Q: The target is a lantibiotic dehydratase C-terminal domain-containing protein from Bacillales.

Target sequence: MWRSYHIYTSNRKMFLQILDNLQNEYYNSKFFFVQYVDPIGFHFRLRVQSVEQQNIELKINEYFGNIRILKKVYDPEYTLFMDSLPIYEEYSVELTKFLVSYRDIPPHSYIEDIIKMLLEHFRCNN

Starting minibinder: MTKKEQLQVIKGATYLIIRPKSGDGEAQAFYDELMEEYEDDEEEQKALRKGLAIALEIMIEAIKRFKKELEEEQ

Here is the predicted structure of the unmutated complex.
């Protein structure tokens, strides 16, 4: 099952470095994150699926130190995804691996390729 | 799927492409409004959700391919 940790920091570089460490230490576990703003402030929502969840939680607290972390129930926007929720989670994990490796958003050429692939798919399969 | 429906699916998917900056809430809001527009058309709702599933599969393939290309370049 997925757990969600709301980590209240704006330090994206530090966050991605810690996530890189977690992925290397727990290579059989799945991680993804989203960024959000609520009344407390800007935060990363780190979502973790692992058989070692308790150990990972301890490492998260150790790595982030005094940074405020709230533990939350994983509540994906199920009405958007429905039966596609597993595919969305797979995409999220792959995107996170990319962002950790390159510490940056996907470049514009990636975005253009996706749009072209979508348009071609709908043109050919209409 | 009509051209209108295809563009609606693509617009929804673009929120997910940049998701670590923003996305899930905006994509959900977009699709909620879209499903309200087609409230009495269950077949249309199914087509749009299927389009989203296809878009997600394409996005997975694209990110894996692009990551591999970057690793091969340097």
């Amino acid at each position: 099952m997925w757990r969600s940790y709301h980590i209240y920091t704006s330090n994206r570089k530090m966050f991605l470095q810690i996530l890189d460490n977690l992925q290397n230490e727990y290579y059989n576990s799945k991680f993804f994150f989203v960024q959000y703003v609520d009344p407390i402030g800007f935060h990363f929502r780190l979502r973790v699926q692992s058989v070692e969840q308790q150990n990972i939680e301890l490492k998260i607290n150790e790595y982030f130190g005094n940074i405020r972390i709230l533990k939350k129930v994983y509540d994906p926007e199920y009405t958007l995804f429905m039966d596609s929720l597993p595919i969305y989670e797979e995409y999220s994990v792959e995107l996170t691996k990319f962002l950790v490796s390159y510490r940056d958003i996907p470049p514009h050429s990636y975005i253009e390729d996706i749009i072209k692939m979508l348009l071609e798919h709908f043109r050919c399969n209409n | 799927m009509t051209k209108k429906e295809q563009l609606q699916v693509i617009k929804g998917a673009t929120y997910l492409i940049i998701r670590p900056k923003s996305g899930d809430g905006e994509a959900q809001a977009f699709y909620d409004e879209l499903m309200e527009e087609y409230e009495d058309d269950e077949e249309e709702q199914k087509a749009l959700r299927k389009g989203l599933a296809i878009a997600l599969e394409i996005m997975i393939e694209a990110i894996k391919r692009f990551k591999k290309e970057l690793e091969e370049e340097q």

A: Every structure and outcome here comes from computational prediction rather than measurement.

Q: In the first round, do the binder mutations L16P and K67R improve the fit to the target?

A: Yes, predicted binding improves, and this variant becomes the incumbent, the design to beat. In helix 3, Lys67 lies against target Phe98 and Tyr102. Arg67 keeps the Phe98 contact and forms a salt bridge with target Glu94, despite the like charge of nearby Lys97. In helix 1, Pro16 touches target Leu95, replacing leucine's contact with Phe81 and backbone hydrogen bond to Tyr91. The salt bridge plausibly helps, but this round cannot separate the mutations.

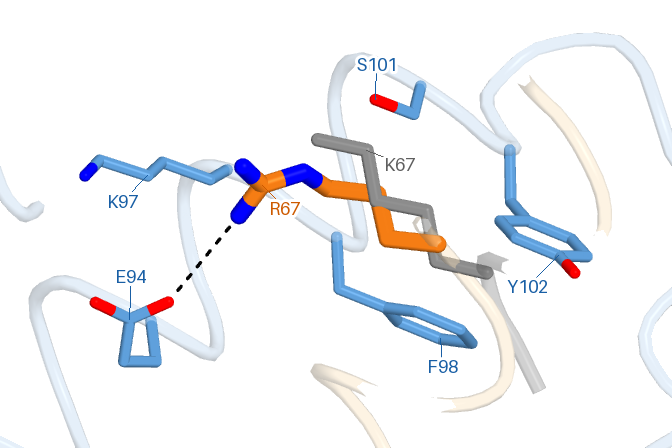
K67R beside target Glu94, Lys97 and Phe98, with the old side chain gray, the new one orange and target residues blue. These views use one predicted model apiece and draw its polar contacts as dashes; the description keeps to bonds found in a majority of the models.

Q: What's the verdict on Q28K, I60L, I63F and F66M?

A: Favorable: predicted binding is stronger, and all four carry forward. Lys28 in helix 2 adds target Tyr78 to its Glu77 contact. In helix 3, Leu60 trades target Ile87 for Glu94, Phe63 gains target Tyr91, and Met66 keeps most of phenylalanine's neighbors. A ring at position 63 may suit the pocket lined by target Tyr91, Leu95 and Phe98, though the credit belongs to the group.

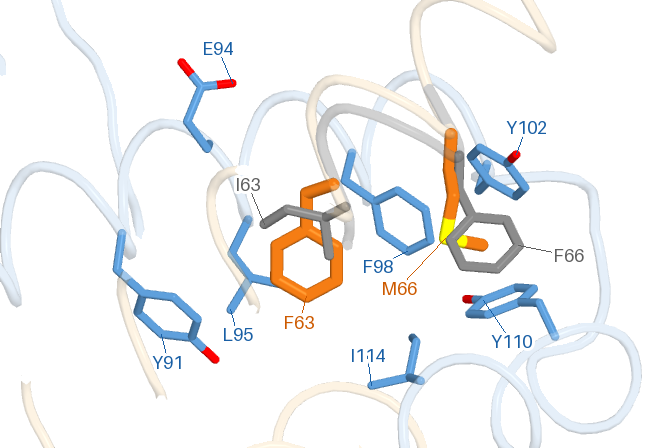
F66M and I63F among target Tyr91, Leu95, Phe98, Tyr102 and Ile114.

Q: Does a variant with S22Y and D32E bind more tightly than the incumbent?

A: No, binding is predicted to be far weaker. Ser22 in helix 1 has no stable partner, and tyrosine there only grazes target Gln35. Either acid at position 32 in helix 2 just brushes target Leu80. Contacts with target Phe42, Leu80 and Phe122 disappear elsewhere, but the mutated sites themselves don't explain so large a drop.

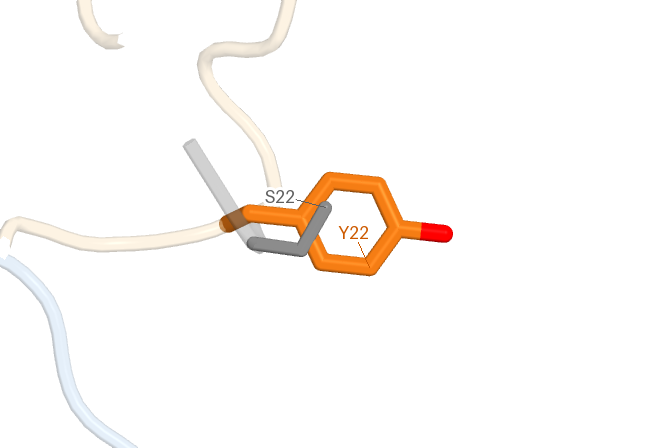
S22Y, with no target residue near enough to be drawn.

Q: Suppose P20A goes in. What happens to binding?

A: It decreases sharply in the prediction. Pro20 in helix 1 rests against target Arg12 and makes a backbone hydrogen bond to Gln35, whereas alanine only skims target Gln35, Leu95 and Leu99. Binder Ile10, Thr14 and Ile17 also lose contacts, suggesting that alanine is too small to keep this stretch seated.

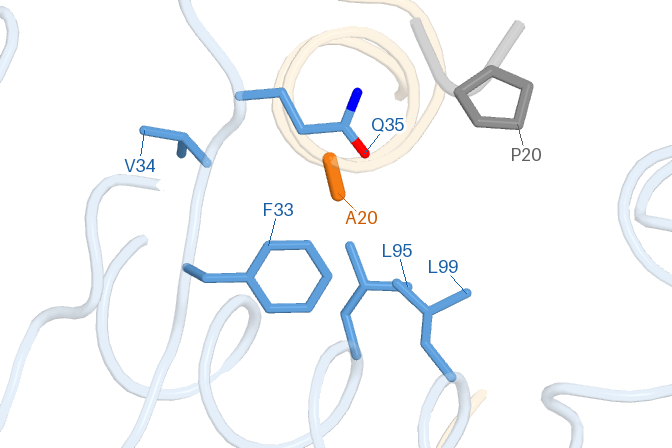
P20A near target Gln35, Leu95 and Leu99, with the old binder laid onto the new pose.

Q: In which direction do I17T and R67K push binding?

A: Steeply downward, by prediction. Ile17 in helix 1 sits among target Leu95, Pro107, Tyr110 and Ile111, while Arg67 pairs with target Glu94. Threonine is smaller and more polar, and lysine may pair less well, but the variant cannot be placed reliably, so its contacts are unknown.

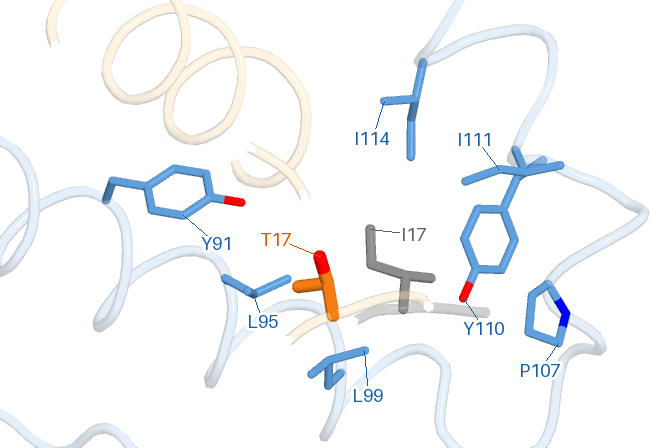
I17T laid onto the earlier design's pose, near target Leu95, Pro107, Tyr110 and Ile111.

Q: Claim: R19Q, P20I and M59A together make a better binder than the incumbent. Agree or disagree?

A: Agree, it is predicted to bind better and becomes the incumbent. In helix 1, Arg19 has no steady partner, while Gln19 hydrogen-bonds to target Tyr91. Ile20 exchanges proline's contacts for target Leu95 and Ile111, a natural match for a branched hydrophobic side chain. Ala59 in helix 3 keeps target Tyr91 but loses methionine's reach to Ile114 and Leu118. Each mutation's share is unresolved.

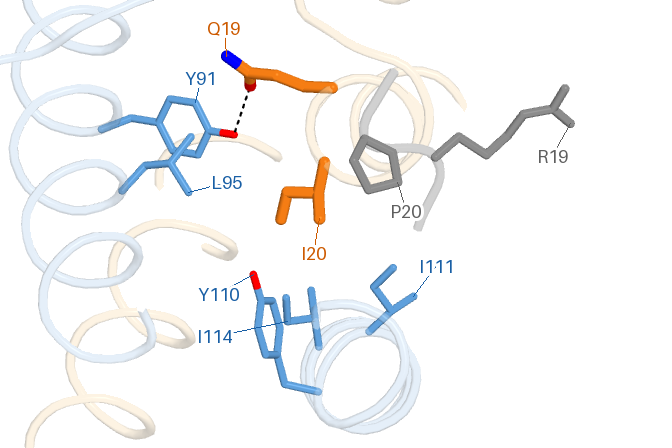
P20I and R19Q near target Tyr91, Leu95 and Ile111, with the old binder laid onto the new pose.

Q: Does M66R improve complementarity at the interface?

A: No, predicted binding is about the same, so Met66 stays. Arginine gains a salt bridge with target Asp113 and a hydrogen bond to Ser109, but gives up packing with Ile114 and Met117 and a backbone hydrogen bond to Tyr102. These gains and losses may cancel.

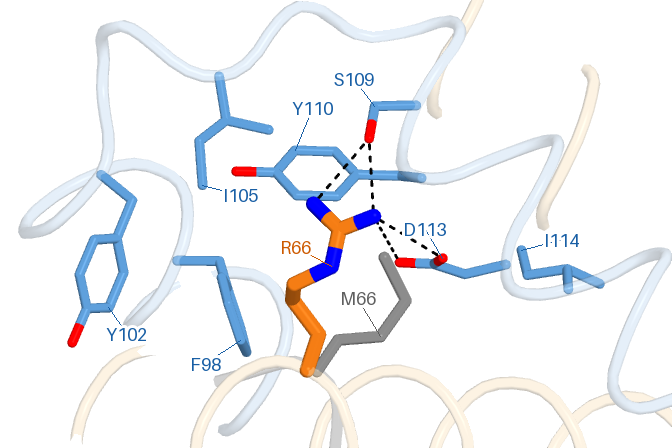
M66R beside target Phe98, Ser109 and Asp113.

Q: What's the verdict on I20F, D24H and R67Y?

A: Unfavorable: predicted binding is much weaker, and no dependable pose emerges. The mutations replace Ile20 on its hydrophobic patch, Arg67 with its salt bridge, and Asp24 in helix 2, which touches target Val34 and hydrogen-bonds to the Gln35 backbone. A bulky ring could disturb any of these sites.

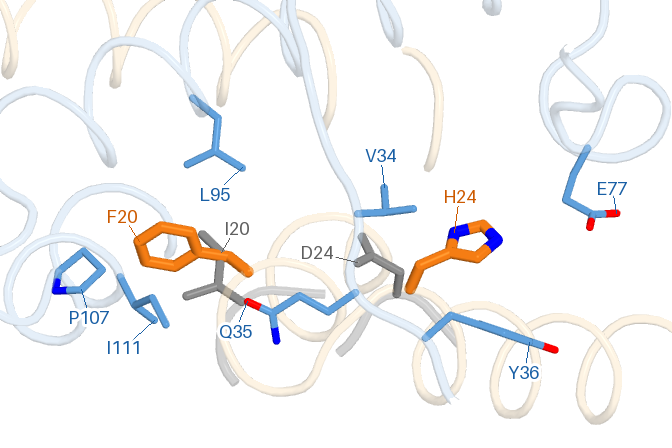
I20F and D24H near target Val34, Gln35, Leu95 and Ile111.

Q: Does the I17A variant bind more tightly than the incumbent?

A: No, modelled binding is essentially unchanged, and Ile17 stays. In this incumbent it touches target Ile115 and Leu118, and alanine retains only Ile115. The extra bulk at this helix 1 position therefore seems dispensable.

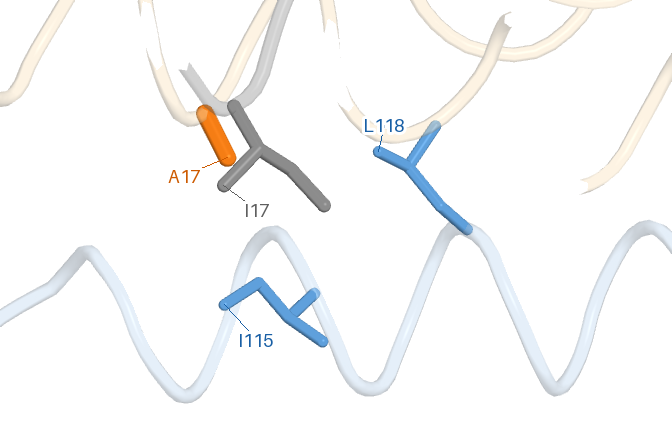
I17A beside target Ile115 and Leu118.

Q: What happens if R67K is introduced alone?

A: Predicted binding decreases greatly. Lysine keeps the positive charge near target Lys97, yet loses the salt bridge to Glu94 and the packing against Lys97 and Ser101. Arginine's longer reach and broad guanidinium group probably allow a pairing that charge alone cannot secure. This supports a role for Arg67 in the first round's gain.

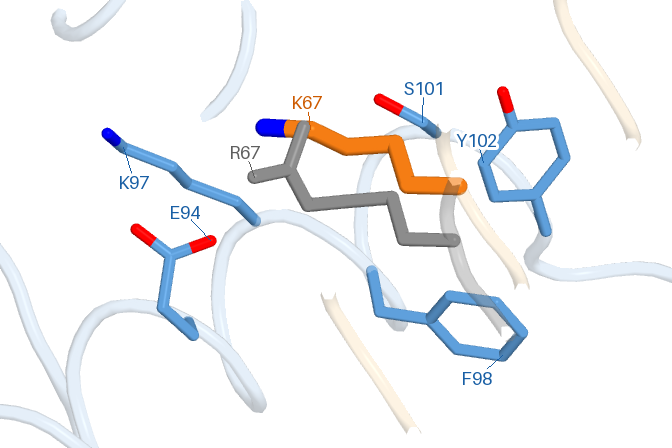
R67K beside target Glu94, Lys97 and Ser101.

Q: Which way do Q19R, D24P and F63I move binding?

A: Far downward in the prediction. Arg19 lies against target Tyr88 instead of bonding to Tyr91, and Pro24 loses aspartate's hydrogen bond to the target Gln35 backbone. Ile63 keeps all of phenylalanine's partners. Elsewhere, binder Lys28 loses a salt bridge to target Glu77 while Lys64 gains one to target Glu90. The missing hydrogen bonds are plausible causes, though neither is isolated.

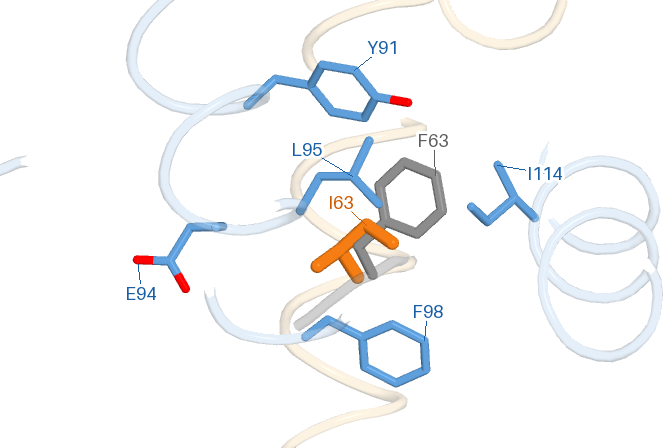
F63I among target Tyr91, Glu94, Leu95, Phe98 and Ile114.

Q: Claim: the L60D variant beats the incumbent. Agree or disagree?

A: Disagree; it is predicted to bind far worse. Leu60 in helix 3 nestles against target Glu90, Tyr91 and Glu94. Aspartate holds no lasting contact, and the binder shifts. The likely cost is twofold: hydrophobic cover for the tyrosine is removed, and a negative charge arrives beside the glutamates.

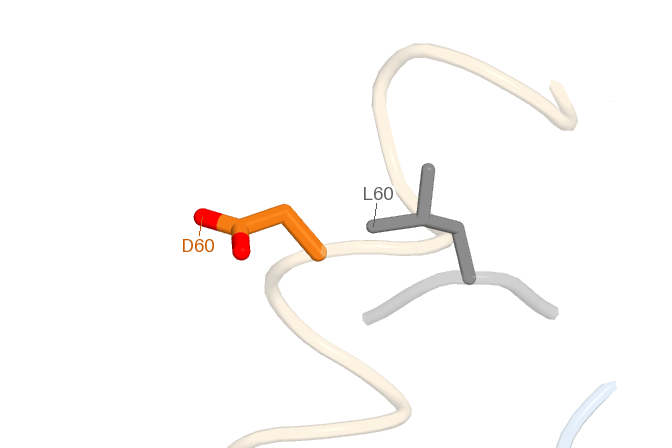
L60D with the old binder laid onto the new pose and no target residue close enough to show.

Q: Do E57D and L70A improve the fit?

A: No, predicted binding worsens greatly, and the variant's placement is uncertain. In the incumbent's helix 3, Glu57 touches target Ile87, and Leu70 covers target Ser101, Tyr102 and Ile105. Both mutations shorten a side chain and may withdraw that packing, but either could be responsible.

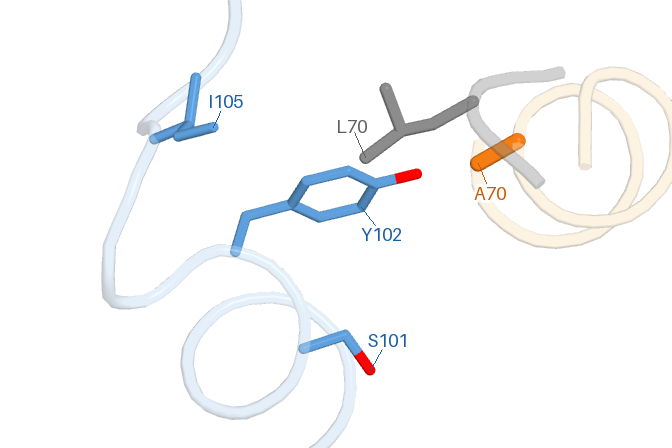
L70A near target Ser101, Tyr102 and Ile105.

Q: What's the verdict on I10V and Q19M?

A: Unfavorable: computed binding is far weaker. Both helix 1 sites actually gain packing, with Val10 meeting target Phe122 more fully than isoleucine does and Met19 lying against target Tyr88 and Tyr91. However, methionine loses glutamine's hydrogen bond to Tyr91, and binder Asp24 loses its bond to target Gln35. Those losses may outweigh the gains, which include a backbone bond from binder Pro16 to target Tyr91.

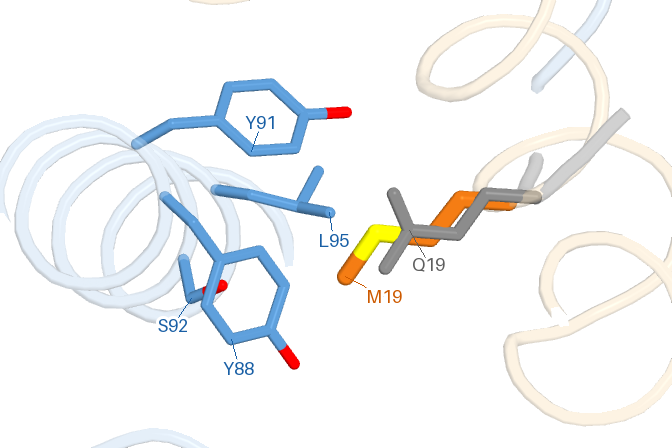
Q19M beside target Tyr88, Tyr91, Ser92 and Leu95.

Q: With I17T, R49E, L56E and M66L, does the binder hold on more tightly?

A: No, predicted binding is much weaker, with no trustworthy structure to inspect. In the incumbent's helix 3, Arg49 hydrogen-bonds to the target Thr79 backbone, and Leu56 rests on target Tyr88 and Tyr91. Glutamate seems ill suited to either role. The hydrophobic contacts of binder Ile17 and Met66 may also suffer, so no single mutation takes the blame.

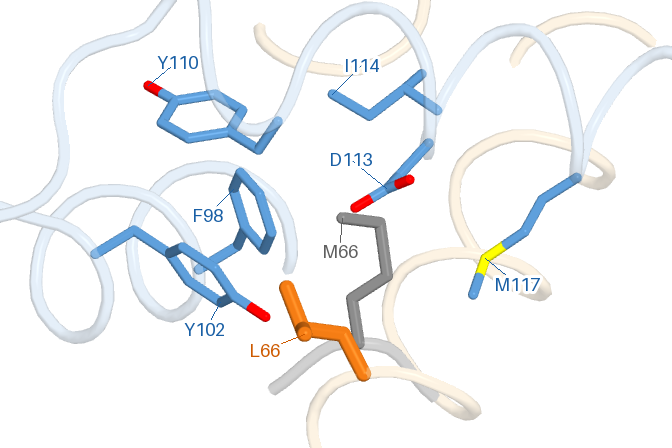
M66L laid onto the earlier design's pose, near target Phe98, Asp113, Ile114 and Met117.

Q: What happens to binding with A13L?

A: It is predicted to increase greatly, and this variant becomes the incumbent. Ala13 in helix 1 touches only target Phe122, while leucine also reaches Leu118. With no other contact changes evident, the likely explanation is that the larger side chain fills spare room against this hydrophobic face.

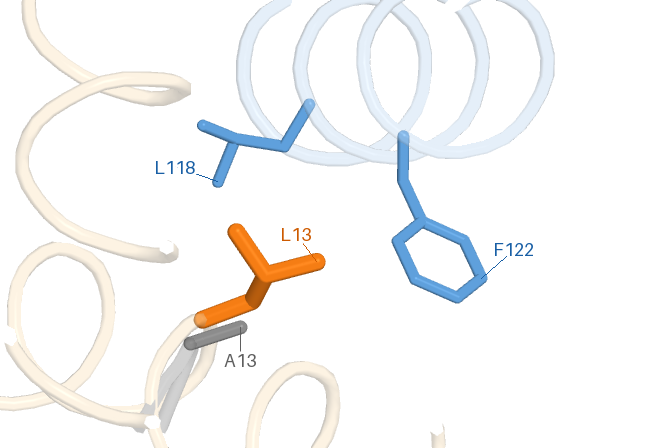
A13L beside target Leu118 and Phe122.

Q: In which direction do I20Q, L60N and F63Y push binding?

A: Strongly downward, by prediction, and the variant's pose is unreliable. In the incumbent, Ile20 touches target Ile111, Leu60 lies across target Glu90, Tyr91 and Glu94, and Phe63 sits among target Tyr91, Leu95, Phe98 and Ile114. Each mutation adds a polar group at a packing site, and burying such groups without partners is probably costly.

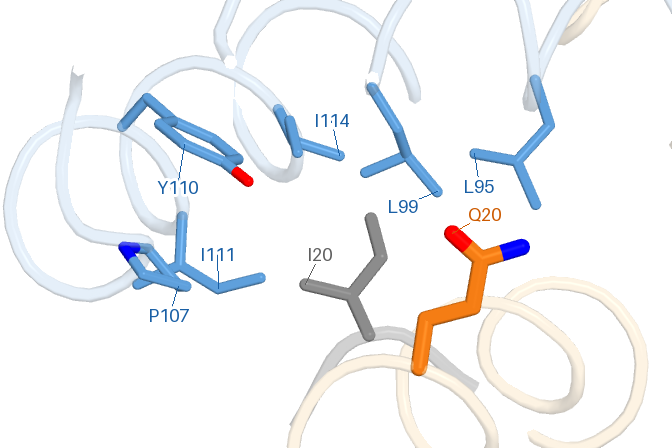
I20Q laid onto the earlier design's pose, near target Leu95, Tyr110 and Ile111.

Q: Which design comes out best overall?

A: The one carrying A13L, L16P, R19Q, P20I, Q28K, M59A, I60L, I63F, F66M and K67R. Its interface is confidently modelled, and its predicted binding is far better than the starting design's.

Final sequence: MTKKEQLQVIKGLTYPIIQIKSGDGEAKAFYDELMEEYEDDEEEQKALRKGLAIALEIALEAFKRMRKELEEEQ

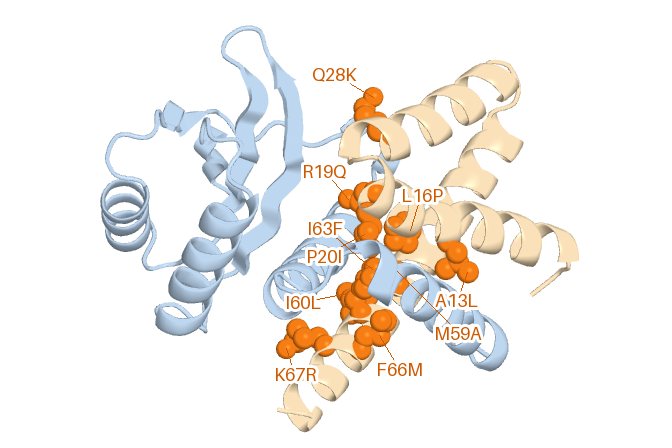
The whole final complex, with the target pale blue, the binder pale orange and side chains that differ from the start as orange spheres.

Q: So what does this target want from a binder?

A: The predictions favor hydrophobic packing from binder helices 1 and 3, supported by well-placed polar contacts. Single mutations give the clearest evidence: leucine at 13 against target Leu118 and Phe122, leucine at 60 over target Tyr91, and arginine at 67 paired with target Glu94.

Grouped mutations more tentatively favor isoleucine at 20, phenylalanine at 63 and leucines at 56 and 70, along with hydrogen bonds from Gln19 to target Tyr91 and from Asp24 to target Gln35. Binder position 17 tolerates alanine, and position 66 accepts methionine or arginine.

The predictions argue against aspartate at 60, alanine at 20 and even the seemingly conservative lysine at 67. They also disfavor combinations that make the packing sites polar or remove the hydrogen bonds at 19 and 24.